# Nanobody substitutions at the surface of TusB/DsrH

The target was the sulfur relay protein TusB/DsrH from Pseudoalteromonas.

Target sequence: MSITVHIFSKPLRYYSNNFNLALIGERDKILLQQDACYDQARFAATFNKNLYMLETCSIARGISPANLVTLIDDLSWVDLLVASDKSITW

Starting nanobody, numbered sequentially along the chain: QVQLQESGGGLVQAGGSLRLSCAASGSTSGFTGPTWYRQAPGKQREWVATMTRRGRLHYASSVEGRFTLSRDNAKNTVYLQMNSLKPEDTAVYYCNLDTYAGNYWGQGTQVTVSS

All structures and binding effects described here came from computation rather than measurement.

## Charged contacts of CDR2 and CDR3

Once T52A and R54E were introduced, the nanobody became a much weaker predicted binder. In CDR2, Thr52 had hydrogen-bonded to target Asp73, and Arg54 had formed a salt bridge with target Asp74. The candidate could not be placed reliably, perhaps because it lost a hydroxyl while bringing a carboxylate to an acidic surface.

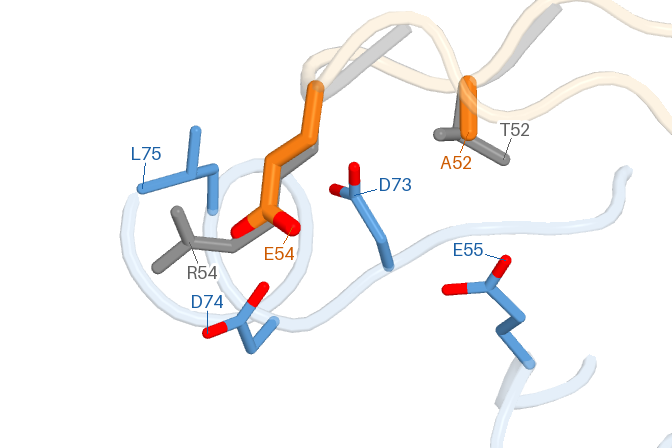
R54E and T52A, overlaid on the earlier pose near target Asp73 and Asp74, with old side chains gray, new ones orange and target residues blue. Throughout, dashed lines are the polar contacts of just the one model drawn; the text counts only contacts that most of the models share.

R53L with A101K made the starting design bind far worse in the prediction. Binder Arg53 had paired with target Asp79, while the backbone of binder Ala101 had hydrogen-bonded to target Arg27. No dependable complex emerged; either the lost charge pair or a lysine near that arginine could have contributed.

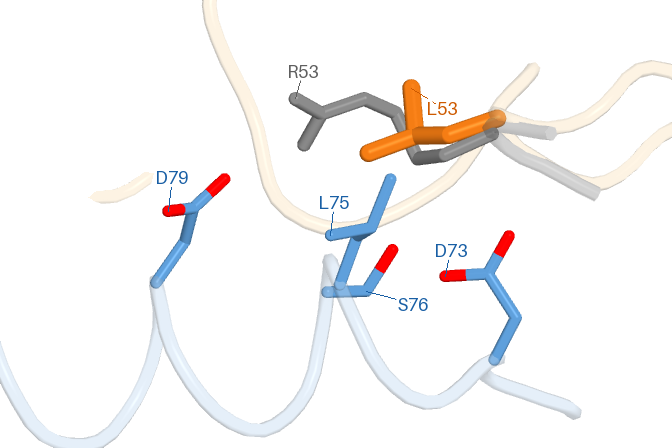
R53L beside target Asp73, Leu75 and Asp79.

D98H alone was expected to weaken binding greatly. In CDR3, Asp98 had made a salt bridge to target Lys29 and a hydrogen bond to target Tyr52. Histidine could not supply the negative charge, although the uncertain binding geometry left the cause open.

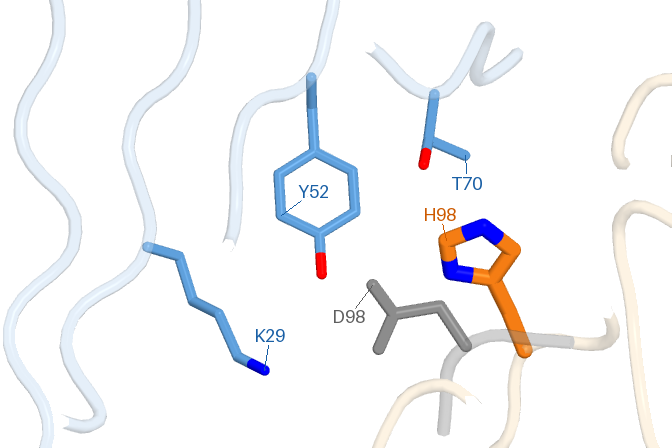
D98H superimposed on the earlier pose, with target Lys29, Tyr52 and Thr70.

With R53E present, the binder's hold was predicted to loosen. Its Arg53 had rested against target Leu75 and paired with target Asp79. Glutamate plausibly turned that attraction into repulsion, though its placement remained unresolved.

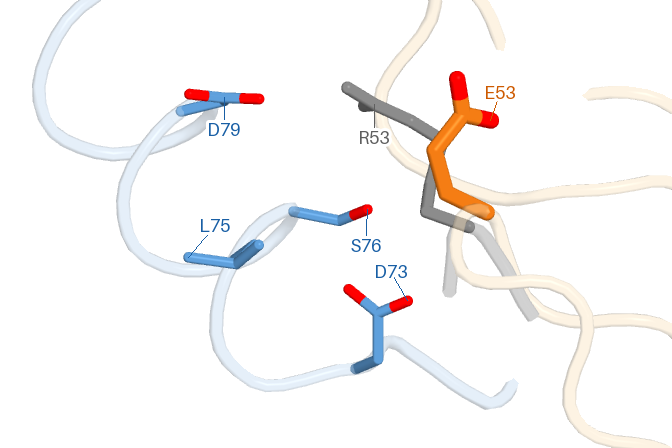
R53E near target Asp73, Leu75 and Asp79.

R56H was computed to be favorable, and this candidate became the best design so far. Binder Arg56 had formed a salt bridge with target Glu55; histidine still lay against that residue and hydrogen-bonded to it instead. The shorter, less flexible side chain may have been less costly to hold in place.

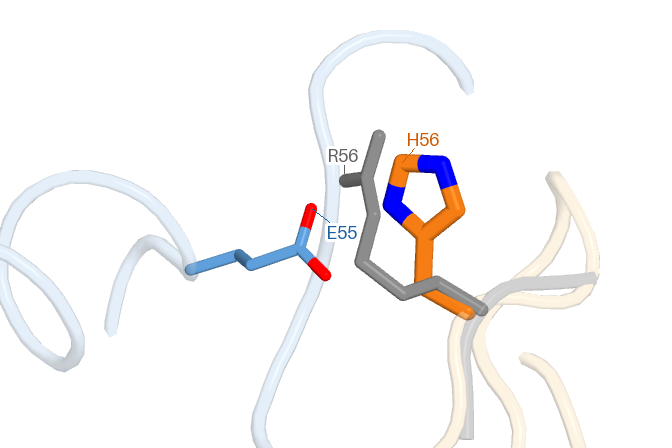
R56H next to target Glu55.

Once R54I was added to the R56H design, predicted binding became weaker. Isoleucine kept the backbone hydrogen bond to target Asp73 but lost the salt bridge and packing with target Asp74. Elsewhere, binder Thr32 gained a hydrogen bond to the backbone of target Leu71, while binder Arg53 and Tyr100 lost their packing against target Leu75 and Ala83, respectively.

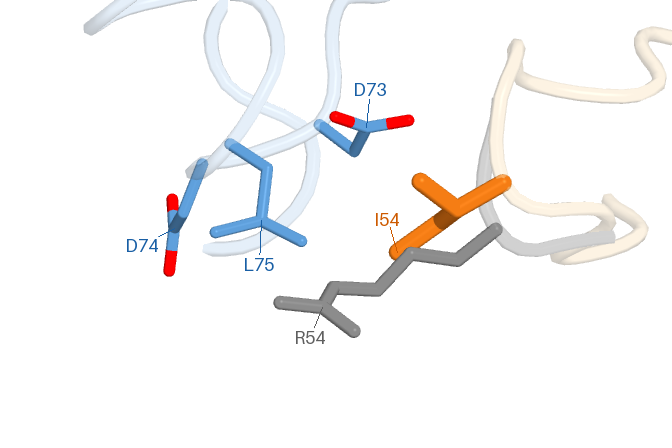
R54I with target Asp73, Asp74 and Leu75.

## Around target Tyr52 and Asp73

R54I combined with D98H made modelled binding far worse than in the best design so far. There, binder Arg54 had paired with target Asp74, and binder Asp98 had engaged target Tyr52, now without its earlier salt bridge. No trustworthy structure showed what replaced these contacts.

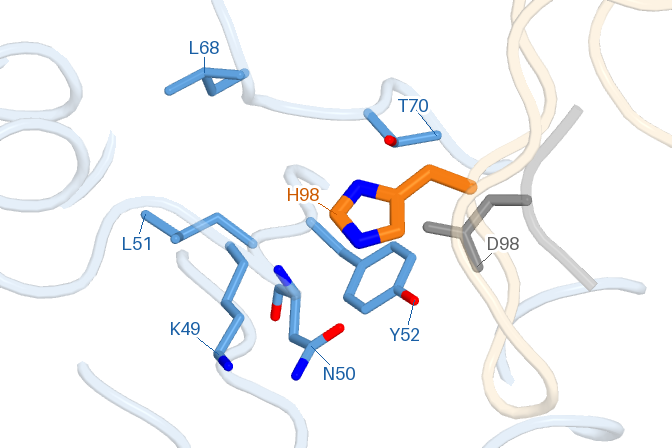
D98H laid over the earlier pose, near target Tyr52, Leu68 and Thr70.

T32L together with D98H was expected to weaken binding sharply. In CDR1, Thr32 had sat against target Thr70 and Ile72, while binder Asp98 had bonded to target Tyr52. Both replacements were bulkier, but the candidate's position was too uncertain to establish crowding.

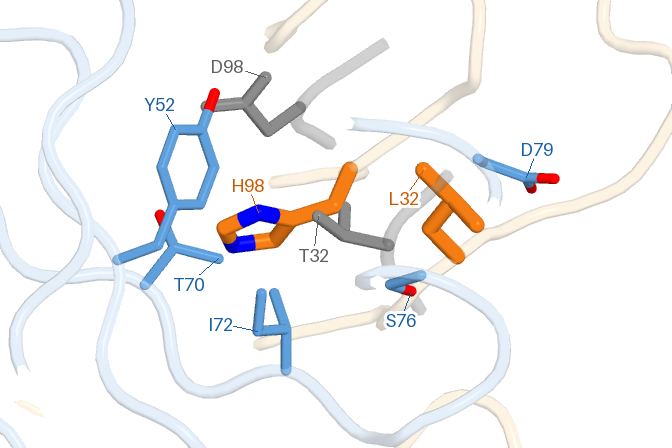
D98H and T32L overlaid on the earlier pose, with target Tyr52, Thr70 and Ile72.

Provided D98H and G102D were both present, the binder's hold was predicted to tighten, and both were carried forward with R56H. Binder His98 kept the contacts with target Tyr52 and added a hydrogen bond to target Thr70. The backbone of binder Tyr100 gained one to target Lys29, while binder Phe31 left target Asp79. Neither glycine nor aspartate at 102 made a lasting target contact, so any help from G102D was probably indirect, through loop shape or charge.

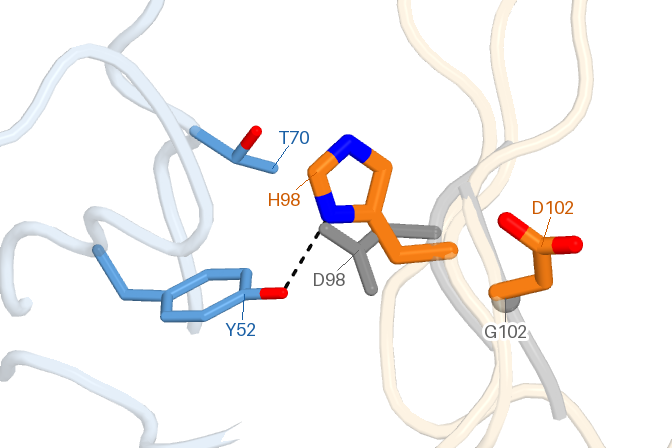
D98H and G102D, shown with target Tyr52 and Thr70.

R54I, tried on this new background, was computed to be strongly unfavorable. Contact with target Asp74 again disappeared. Although binder His98 gained packing against target Thr70, binder Phe31 lost its contacts with target Tyr52, Ser76 and Leu80, suggesting a disturbance beyond CDR2.

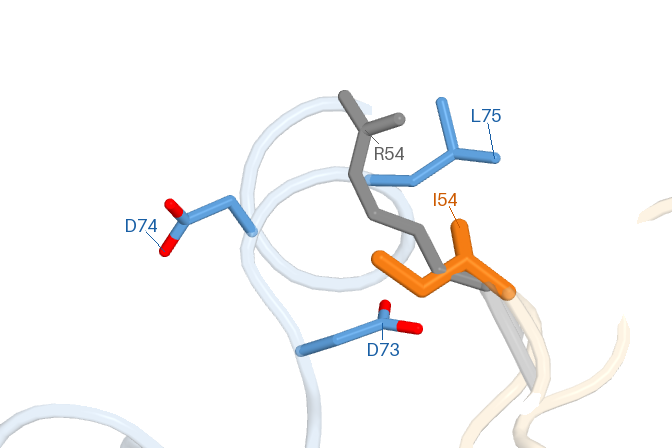
R54I alongside target Asp73, Asp74 and Leu75.

## The helix bearing target Leu80 and Ala83

Once T99L and Y100R were introduced, the nanobody became a far weaker predicted binder, with no reliable orientation. Its Thr99 had only grazed target Lys29, but Tyr100 had lain against target Ile3, Ala83 and Ser84 and hydrogen-bonded to Lys29 and Ala83. Arginine may have been poorly suited to a partly nonpolar patch beside a lysine.

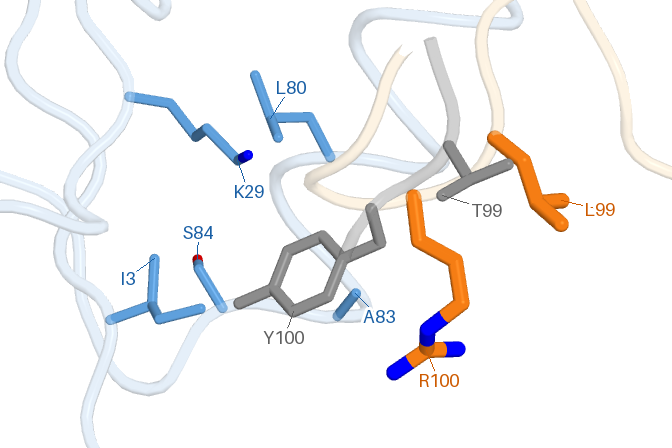
Y100R and T99L superimposed on the earlier pose, near target Ile3, Lys29, Ala83 and Ser84.

F31M with Y100V made the nanobody bind worse in the model. Its Phe31 had contacted target Tyr52, Ser76 and Leu80, whereas methionine merely brushed Ser76. Binder Val100 kept the backbone bond to target Lys29 and lay against Leu80 and Ala83. Packing on target Thr70 passed from binder Thr32 to His98.

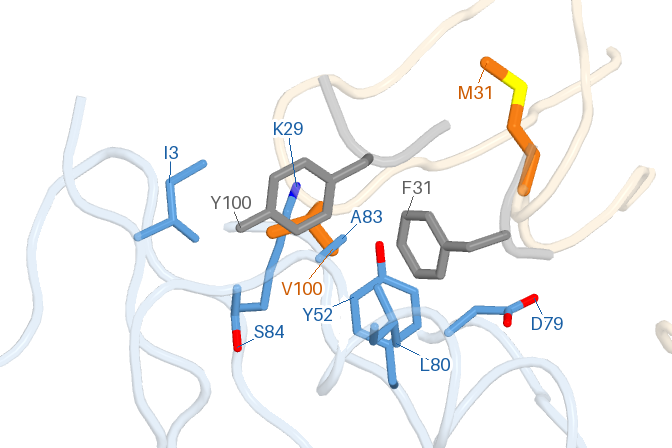
Y100V and F31M among target Lys29, Tyr52, Leu80 and Ala83.

N96P with Y100N was expected to weaken binding severely. Binder Asn96 had scarcely reached target Thr70, and proline made no stable contact. Asparagine at 100 kept only glancing contacts where tyrosine had packed, and binder His98 lost its hold on target Tyr52. Proline may have distorted the base of CDR3, although the changes were not separated.

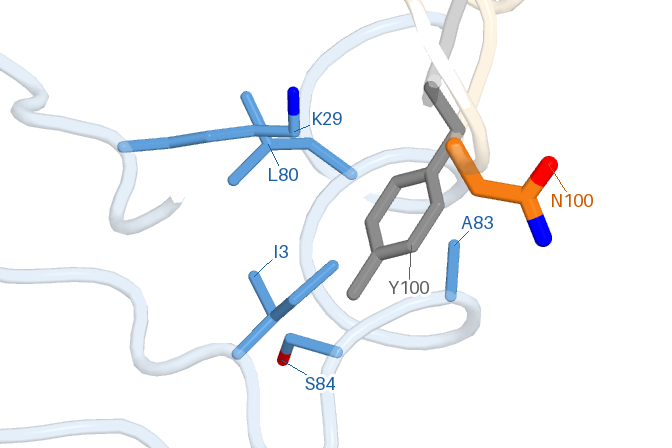
Y100N near target Ile3, Lys29 and Ala83.

With T32L and Y100V present, the predicted hold tightened, and both joined the best design so far. Binder residue 32 shifted from target Thr70 and Ile72 to Ser76 and Leu80. Binder Val100 gave up tyrosine's contacts with target Ile3 and Ser84 but met Asp79, Leu80 and Ala83, keeping its backbone bond to Lys29. Binder His98 also gained packing on target Thr70. Because binder Phe31 lost its contacts, the two aliphatic side chains appeared to take over its role at the helix.

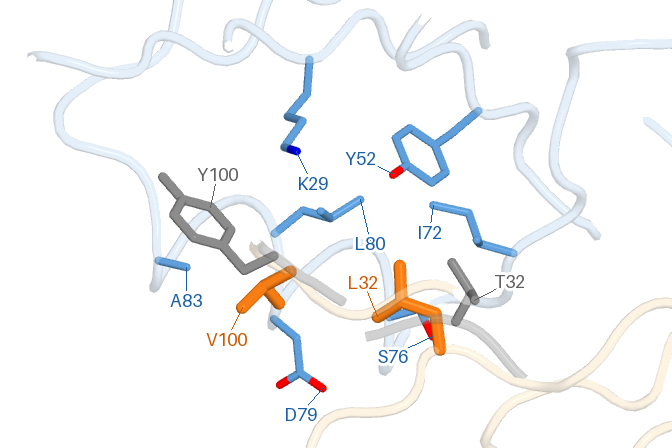
Y100V and T32L with target Ser76, Asp79, Leu80 and Ala83.

## The basic and acidic flanks

A101F had essentially no computed effect and was not retained. Binder Ala101 had only skimmed target Arg27 and Lys29. Phenylalanine bonded to Lys29 through its backbone, suggesting that the ring itself added little.

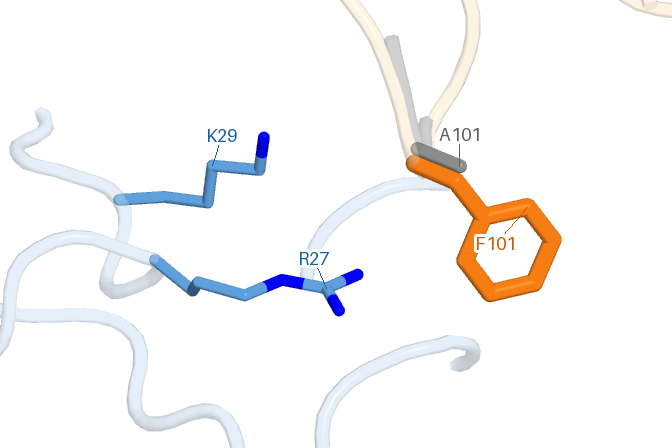
A101F beside target Arg27 and Lys29.

Once R54F and D102N were introduced, predicted binding became much weaker. Binder Arg54 had paired with target Asp74, and binder Asp102 had lightly touched target Arg27. Without a credible complex, the effect of the bulky ring could not be distinguished from the loss of either charge.

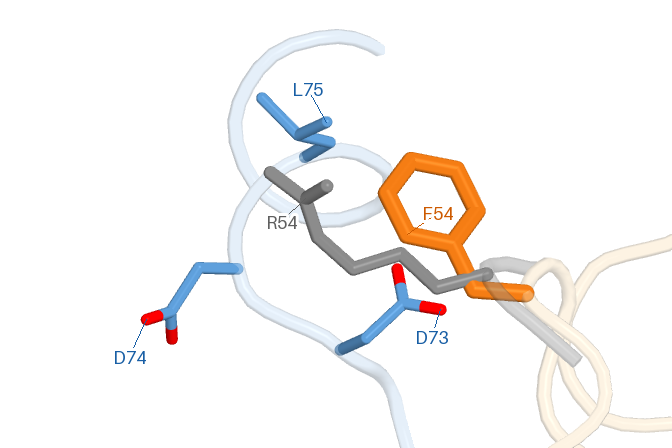
R54F near target Asp73, Asp74 and Leu75.

T50F with A101D made modelled binding far worse and left the binding mode undefined. Binder Thr50 had made marginal contact with target Leu71, as had binder Ala101 with target Arg27 and Lys29. These slight contacts did not explain the loss.

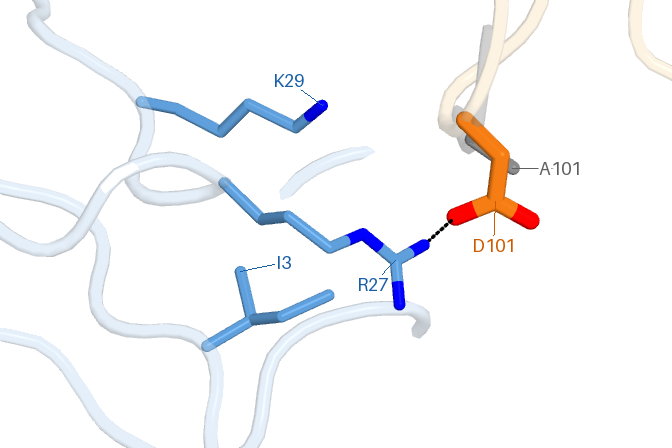
A101D with target Ile3, Arg27 and Lys29.

R54L was expected to leave binding about unchanged, and arginine was kept. Leucine lost the salt bridge to target Asp74 but preserved the backbone bond to Asp73 and the packing against Asp73 and Leu75. The charge therefore seemed dispensable here; isoleucine's poorer results may have reflected its branching near the backbone or its different backgrounds.

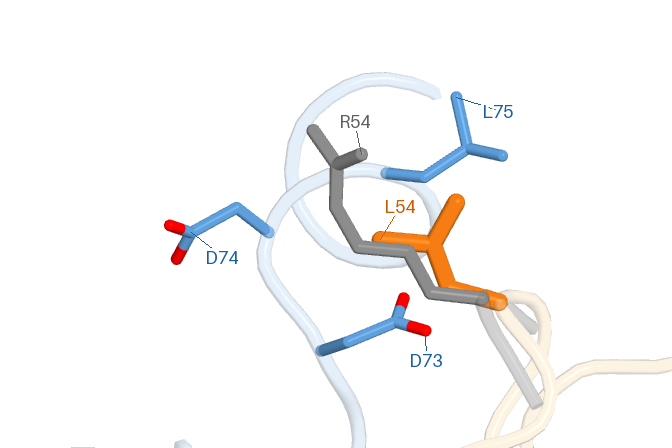
R54L beside target Asp73, Asp74 and Leu75.

## The interface as a whole

The best design overall carried T32L, R56H, D98H, Y100V and G102D. It was predicted to bind far better than the starting nanobody, with moderate confidence in the modelled interface.

Final sequence: QVQLQESGGGLVQAGGSLRLSCAASGSTSGFLGPTWYRQAPGKQREWVATMTRRGHLHYASSVEGRFTLSRDNAKNTVYLQMNSLKPEDTAVYYCNLHTVADNYWGQGTQVTVSS

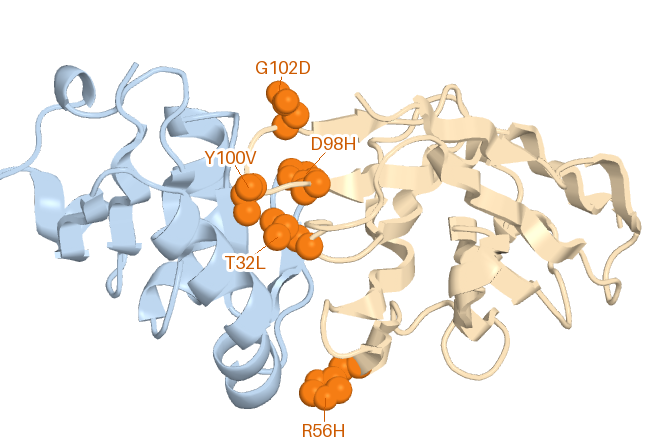
The whole final complex, with the target pale blue, the binder pale orange and side chains that differ from the start as orange spheres.

The predictions favored a polar, partly basic CDR2 against the target's acidic residues: binder Thr52 at Asp73, Arg53 at Asp79, and His56 and His58 at Glu55. Binder position 54 accepted arginine or leucine. Framework Tyr37, Arg45 and Trp47 contacted the target loop from Ser64 to Val69, but were never varied.

Elsewhere the predictions favored pairs. Binder His98, accompanied by Asp102, hydrogen-bonded to target Tyr52 and Thr70, while aliphatic binder Leu32 and Val100 covered the helix around target Leu80. D98H, T32L and Y100V each also appeared in poorer candidates, so none could be recommended alone.

The changes to avoid, by these predictions, were glutamate at binder position 53 and isoleucine at 54. Glutamate or phenylalanine at 54, and arginine or asparagine at 100, were also disfavored, although each was tested only alongside another change.